The target is the Coenzyme Q-binding protein COQ10 START domain-containing protein from the Terrabacteria group.

Target sequence: MAEIHKSATIDAPIEKVFDFVDDPANFPRYVPNVERVADVIRTEKRLGDSFRVIYKVLGVTFDEKFKVTAHQRPNRLDSSFEGGMKGTFTWSFAPEGNQTQIKVDIAYTLAGGPIGKAIDAMMLERTNEKTIEHTLQNIQKTLAGGAVSTG

Starting minibinder sequence: MDRDAVRGAIEEAIALLDAIRDGELTADEAAEKLSKLMLKGSRVLRDDPEGKRRFSRIVLAALDRVARGTTDPEELEGMYRRIRRQFERLRRQ

The predicted pose of the binder on its target:
Amino acid sequence: MAEIHKSATIDAPIEKVFDFVDDPANFPRYVPNVERVADVIRTEKRLGDSFRVIYKVLGVTFDEKFKVTAHQRPNRLDSSFEGGMKGTFTWSFAPEGNQTQIKVDIAYTLAGGPIGKAIDAMMLERTNEKTIEHTLQNIQKTLAGGAVSTG
Amino acid sequence: MDRDAVRGAIEEAIALLDAIRDGELTADEAAEKLSKLMLKGSRVLRDDPEGKRRFSRIVLAALDRVARGTTDPEELEGMYRRIRRQFERLRRQ
Repeated sequence: MAEIHKSATIDAPIEKVFDFVDDPANFPRYVPNVERVADVIRTEKRLGDSFRVIYKVLGVTFDEKFKVTAHQRPNRLDSSFEGGMKGTFTWSFAPEGNQTQIKVDIAYTLAGGPIGKAIDAMMLERTNEKTIEHTLQNIQKTLAGGAVSTG
Repeated sequence: MDRDAVRGAIEEAIALLDAIRDGELTADEAAEKLSKLMLKGSRVLRDDPEGKRRFSRIVLAALDRVARGTTDPEELEGMYRRIRRQFERLRRQ
């Protein structure tokens, strides 16, 4: 089992940061390896929302079905995912003055079968860690300035 | 242990590193080929855990160089020379 734990400070109000992350259509804008998001299903209460994330890493295409398992605006967004990998993906948000502390916690295993045999686990882990690091940097680049405007 | 297969994998690694340094591959192409090289290294070195660990570490360093994006050309050249030297040492044992 691999784990990723990353955090960053985003120069924007917490509601703006949460709502940007909460819309899966935004993933291709800031997650480097994501080719597209598909089959978005939204529930009235947001629990059980689902979507597929199609991304390519190290020449291997992953198609991961995400299901929202906790939705607590503006502080927490949890999902499980299953496909070429299986695991959990947690976004946590806390205000820090006029800025937002964002934290990502991911735990996953590489599924067996053809995909698991086509990719080296250490290379995948290293690439996924860099992808999340860049993801947080891209969120900051996209949203920075909102905190300044509120004073 | 098939020492000819091990030498072949290391020579392939050096050729790939040279191709990356010379700009012959996109970042995605380089990363994909490095991943396949890692799988090959794991197979040919399965009976030499220390050699496998060293090979894997050097391939990961090459991946780090590919992932640098925009950076100082002198720094990239320094990374290339260090990585290549490590493969050369591994080839000689």

All structures and binding outcomes here are computed predictions rather than measurements.

## Step 1: S42V

The binder's S42, on helix 2, just grazes the target's D120. What does S42V do? The swap is predicted to be severely damaging, leaving no reliable binding pose. Branched, nonpolar valine may fit poorly beside a charged aspartate.

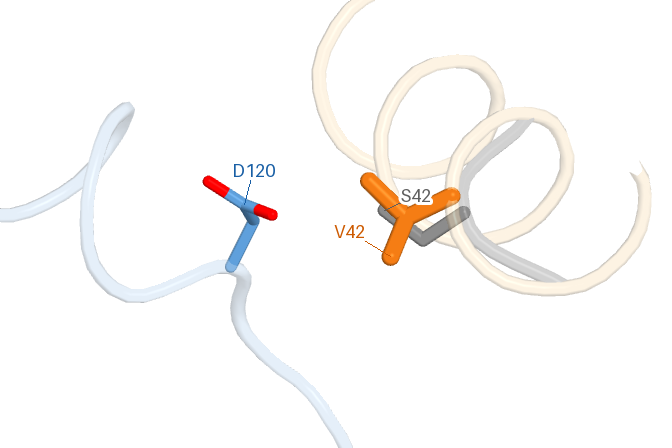
S42V is overlaid on the earlier pose near target D120, with the old side chain gray, the new one orange and the target blue. Only one of the repeated predictions is pictured each time, with dashes for its possible hydrogen bonds; the description keeps to bonds found in a majority of the models.

## Step 2: M38R/L90I

On the binder, M38 of helix 2 rests against target D120 and M123, while L90 of helix 4 makes no lasting target contact. How does M38R/L90I fare? The modelled interface deteriorates sharply, and the binder's placement becomes uncertain. Lost methionine packing is a plausible cause, though this pair cannot assign blame.

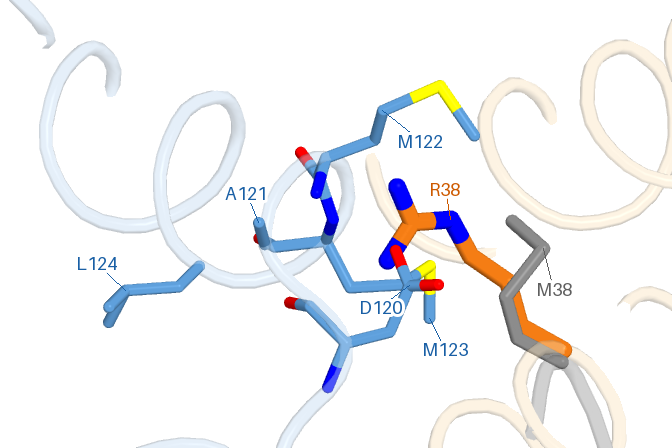
M38R is overlaid on the earlier pose beside target residues D120 to L124.

## Step 3: S35L

The binder's S35, on helix 2, touches L58 in a target loop. Does S35L suit that hydrophobic neighbor? It is predicted to be highly deleterious, and no convincing complex forms. Leucine may be too bulky or too nonpolar for a spot that also lies near the backbone around target D120.

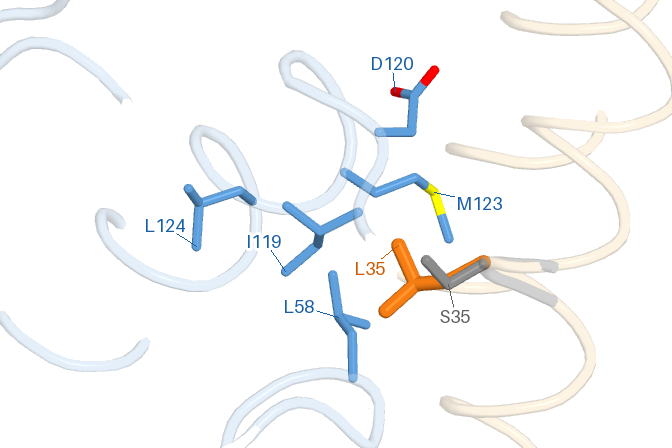
S35L is superimposed on the earlier pose among target L58, I119, D120 and M123.

## Step 4: V59M/L63E

On binder helix 3, V59 and L63 both meet the target's helical M123, and L63 also reaches R126. What follows from V59M/L63E? The pair is predicted to be very harmful, with no dependable pose. Either extra length or a new charge could disturb the packing around M123.

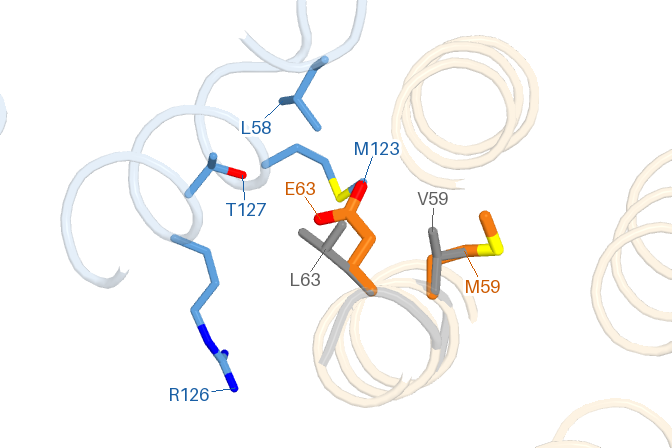
V59M/L63E is overlaid on the earlier pose near target L58, M123, R126 and T127.

## Step 5: V59L/L60W

Binder V59 contacts target M123, and its neighbor L60 contacts both M123 and R126. How do the larger hydrophobic side chains of V59L/L60W compare? The modelled interface deteriorates badly, losing its defined arrangement. Crowding against the target helix is a reasonable guess, with either swap possibly responsible.

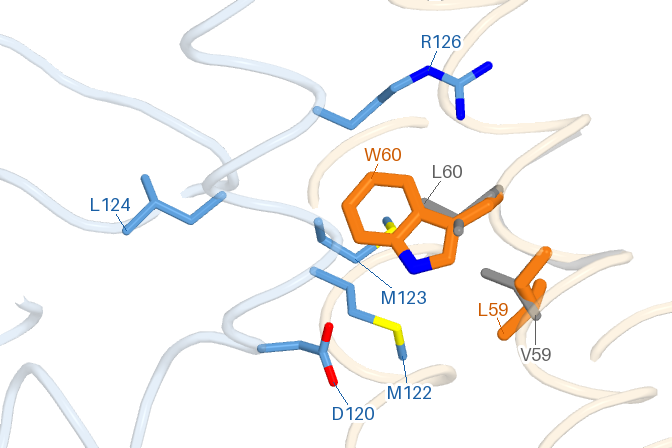
V59L/L60W is set onto the earlier pose beside target M122, M123 and R126.

## Step 6: M38R

What happens with M38R alone, replacing the binder methionine that lies against target D120 and M123? This too is predicted to be severely damaging, and the binder cannot be placed reliably. M38R is therefore enough to account for step 2, probably because arginine is a poor substitute in hydrophobic packing.

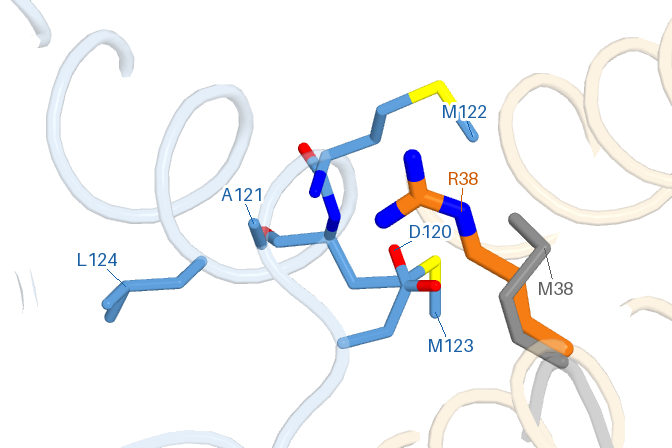
M38R is superimposed on the earlier pose near target D120, M122 and M123.

## Step 7: A31T

The binder's A31, on helix 2, only brushes target L58 and M123. Does A31T matter? The swap is predicted to be strongly deleterious, yielding no trustworthy pose. Such light contacts do not explain the loss, although threonine is bulkier than alanine and less suited to a helix.

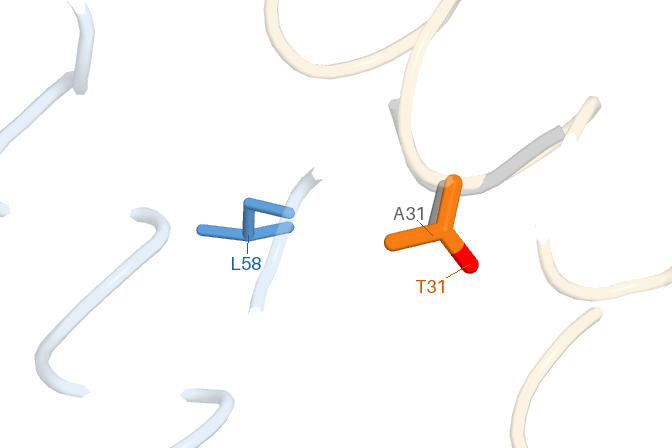
A31T appears beside target L58.

## Step 8: L63E

Binder L63 leans on target M123 and R126. What does L63E do by itself, placing an acid near that arginine? The modelled interface deteriorates drastically, with no settled pose. The site seems to need nonpolar packing more than charge pairing. This swap could account for step 4, leaving the effect of V59M unknown.

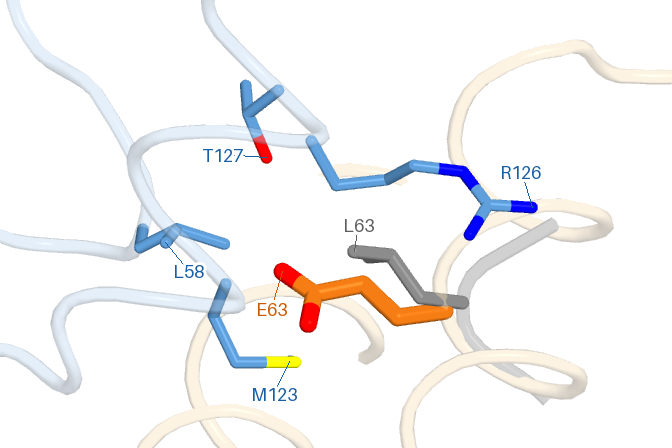
L63E is overlaid on the earlier pose among target L58, M123, R126 and T127.

## Step 9: L39I

L39, on binder helix 2, nestles against target A118, I119 and D120. How does the isomer introduced by L39I perform? It is predicted to be harmful, though less so than the earlier swaps, and the pose is uncertain. Branching closer to the backbone may spoil the fit.

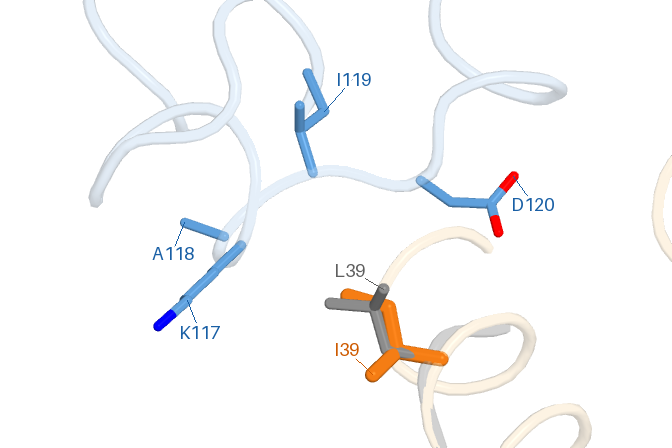
L39I is shown with target K117, A118, I119 and D120.

## Step 10: E32Q/L60F

The binder's E32, on helix 2, lies against target L58 and G59, while its L60 meets target M123 and R126. What comes of E32Q/L60F? The combination is predicted to be very damaging, and no clear pose emerges. An aromatic ring at position 60 may crowd the target, as in step 5, but neither step isolates it.

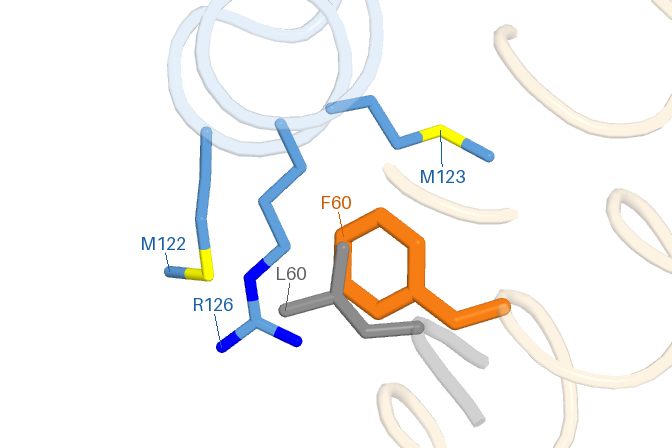
L60F is shown near target M122, M123 and R126.

## Step 11: A67L

A67, on binder helix 3, has no consistent contact with the target. What does A67L change? The modelled interface improves greatly, and this variant replaces the start as the current lead. L67 now reaches the target's helical K130, probably extending the interface along the nonpolar stem of that lysine.

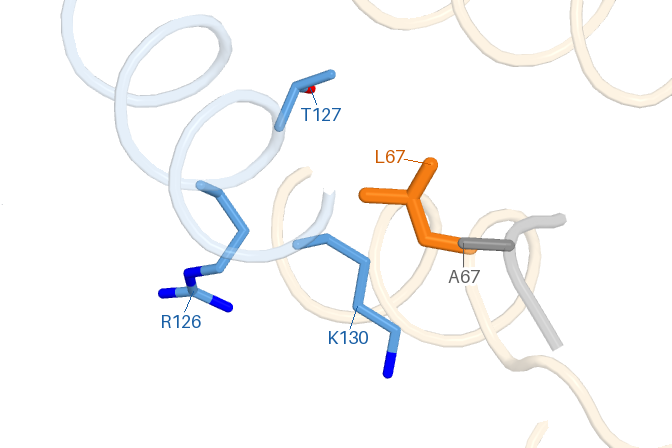
A67L appears with target R126, T127 and K130.

## Step 12: S35N/G69D

Binder S35 touches target L58, while G69, in a binder loop, has no regular target partner. How does S35N/G69D compare with the current lead? It is predicted to be beneficial, and both swaps are carried forward with A67L.

N35 keeps the L58 contact, adds target I119 and hydrogen bonds to the backbone of target A118 and D120. D69 hydrogen bonds to target H134, though it sits near the like charge of E133. The new bonds plausibly outweigh that repulsion, but neither swap can take sole credit.

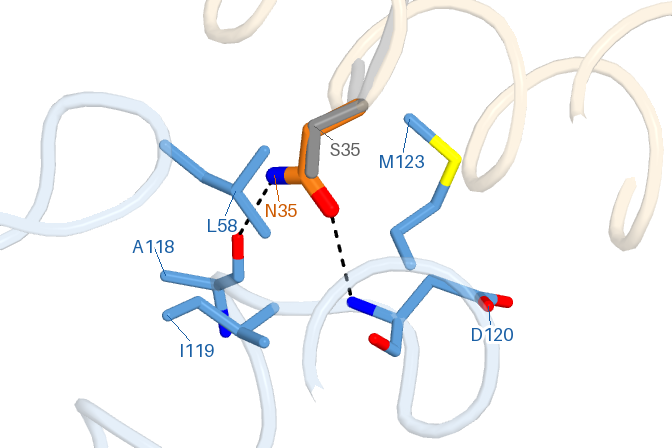
S35N is shown among target L58, A118, I119, D120 and M123.

## Step 13: M38R

In the current lead, M38 still rests on target D120 and M123. How does M38R fare in this setting? It is predicted to be deleterious, though less severely than before. R38 contacts target D120, M122 and M123, forming a salt bridge with D120, and binder D69 gains another with target K130. These bridges apparently fail to repay the cost of putting a charge among methionines.

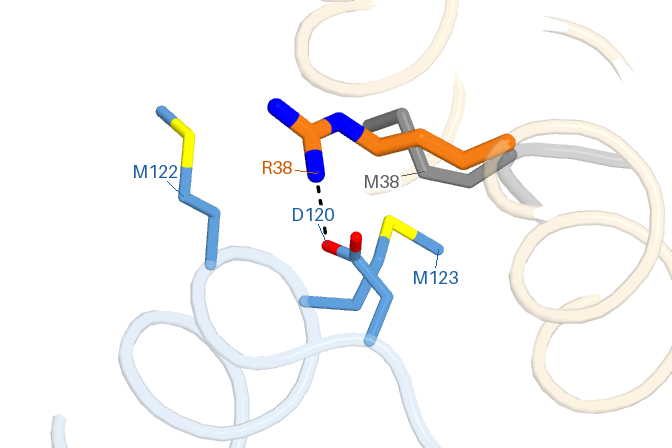
M38R appears against target D120, M122 and M123.

## Step 14: N35I/D69T

The binder's N35 bonds to the target backbone at A118 and D120, and its D69 bonds to target H134 near E133. What is the effect of N35I/D69T? The modelled interface deteriorates steeply, leaving no credible pose. Threonine removes the like charge, but isoleucine cannot supply asparagine's hydrogen bonds, and either swap may contribute to the loss.

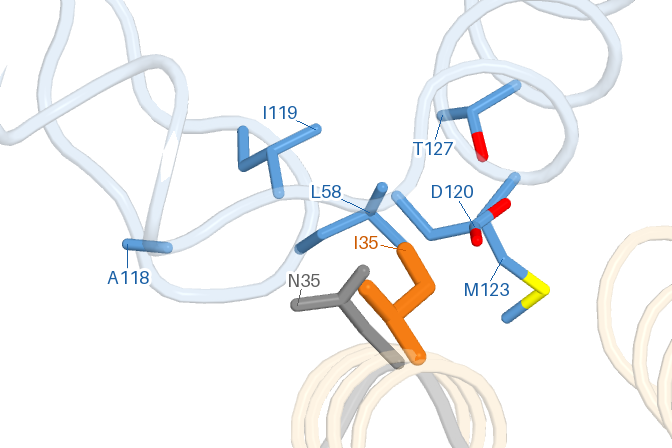
N35I is overlaid on the earlier pose near target L58, A118, I119 and D120.

## Step 15: N35V

Besides its backbone bonds, binder N35 touches the hydrophobic target residues L58 and I119. What does N35V do with D69 left in place? The swap is predicted to be extremely harmful, and the binding geometry is unresolved. Together with steps 3 and 14, this suggests that position 35 needs a compact polar side chain against the target backbone.

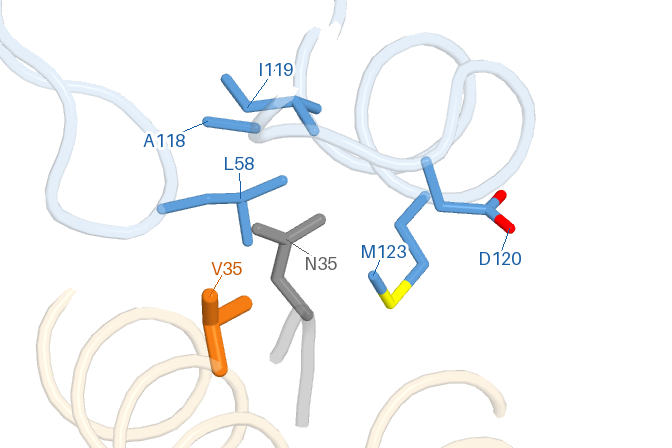
N35V is shown with target L58, A118, I119, D120 and M123.

## Step 16: E32M

Binder E32 sits against the target loop at L58 and G59. Does removing its charge with E32M make a difference? The swap is predicted to be neutral, so the current lead keeps E32. Methionine touches the same residues, suggesting that this contact depends on a long side chain more than on charge.

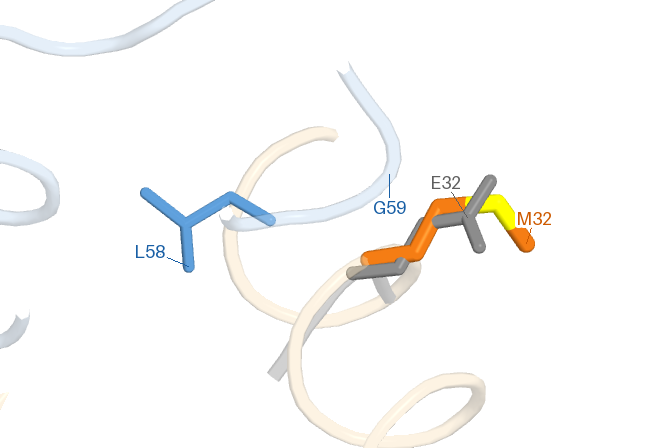
E32M appears beside target L58 and G59.

## Step 17: S42N

The binder's S42 makes only glancing contact with target D120. How does S42N turn out? It is predicted to be tolerated, with no real gain, and is not kept. N42 hydrogen bonds to D120, and binder D69 gains a salt bridge with target K130. Staying polar may explain why asparagine fares better than valine, but the contacts do not explain the lack of improvement.

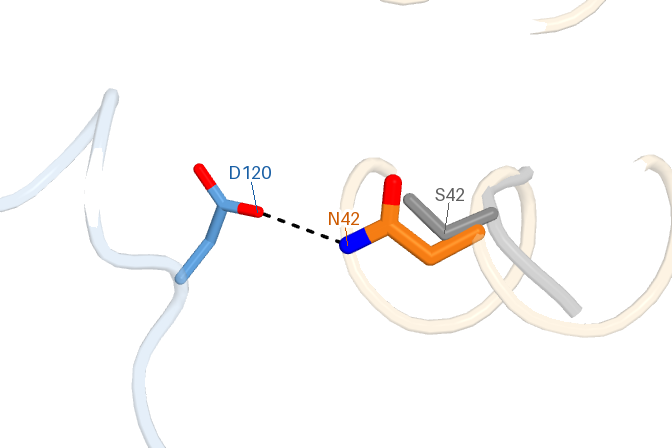
S42N is shown next to target D120.

## Step 18: L39H/D69E

Binder L39 fits against target A118, I119 and D120, while binder D69 bonds to target H134 near E133. What does L39H/D69E bring? The pair is predicted to be damaging. H39 touches A118 and D120 and hydrogen bonds to their backbone, but loses I119. E69 is no longer close to E133 and touches H134 without the hydrogen bond. The lost packing or the lost bond could be responsible.

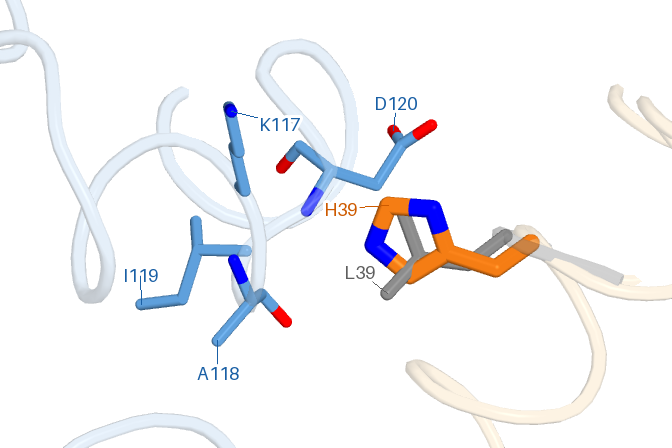
L39H appears with target K117, A118, I119 and D120.

## The final design and the target's preferences

The best design overall is S35N/A67L/G69D, from step 12. Its interface is confidently modelled and is predicted to be far better than that of the start.

Final sequence: MDRDAVRGAIEEAIALLDAIRDGELTADEAAEKLNKLMLKGSRVLRDDPEGKRRFSRIVLAALDRVLRDTTDPEELEGMYRRIRRQFERLRRQ

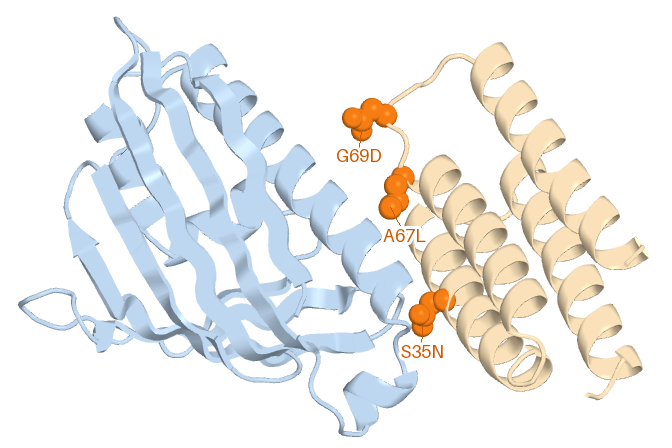
The whole final complex shows the target in pale blue and the binder in pale orange, with side chains that differ from the start as orange spheres.

The predictions favor a hydrophobic center built on two binder helices. M38, V59, L60 and L63 gather around target M123, while binder L39 covers target A118 to D120. Leucine at binder position 67 extends the packing to target K130 and gives the only gain traced to a single swap.

Around that center, the favored design makes polar contacts from binder N35 to the target backbone, from binder D69 to target H134 and, through a salt bridge, from binder D64 to target R126. N35 and D69 are favored as a pair, and D64 is never varied. Binder position 32 accepts glutamate or methionine, and position 42 accepts serine or asparagine.

On the binder, the predictions disfavor arginine at 38 and glutamate at 63, even with an opposite charge nearby. They also disfavor aliphatic side chains at 35 and branching near the backbone at 31, 39 and 42. Aromatic rings at 60 look risky, though they appear only in paired swaps. Extra hydrogen bonds or salt bridges do not by themselves ensure better predicted binding, especially when they replace well-fitted hydrophobic packing.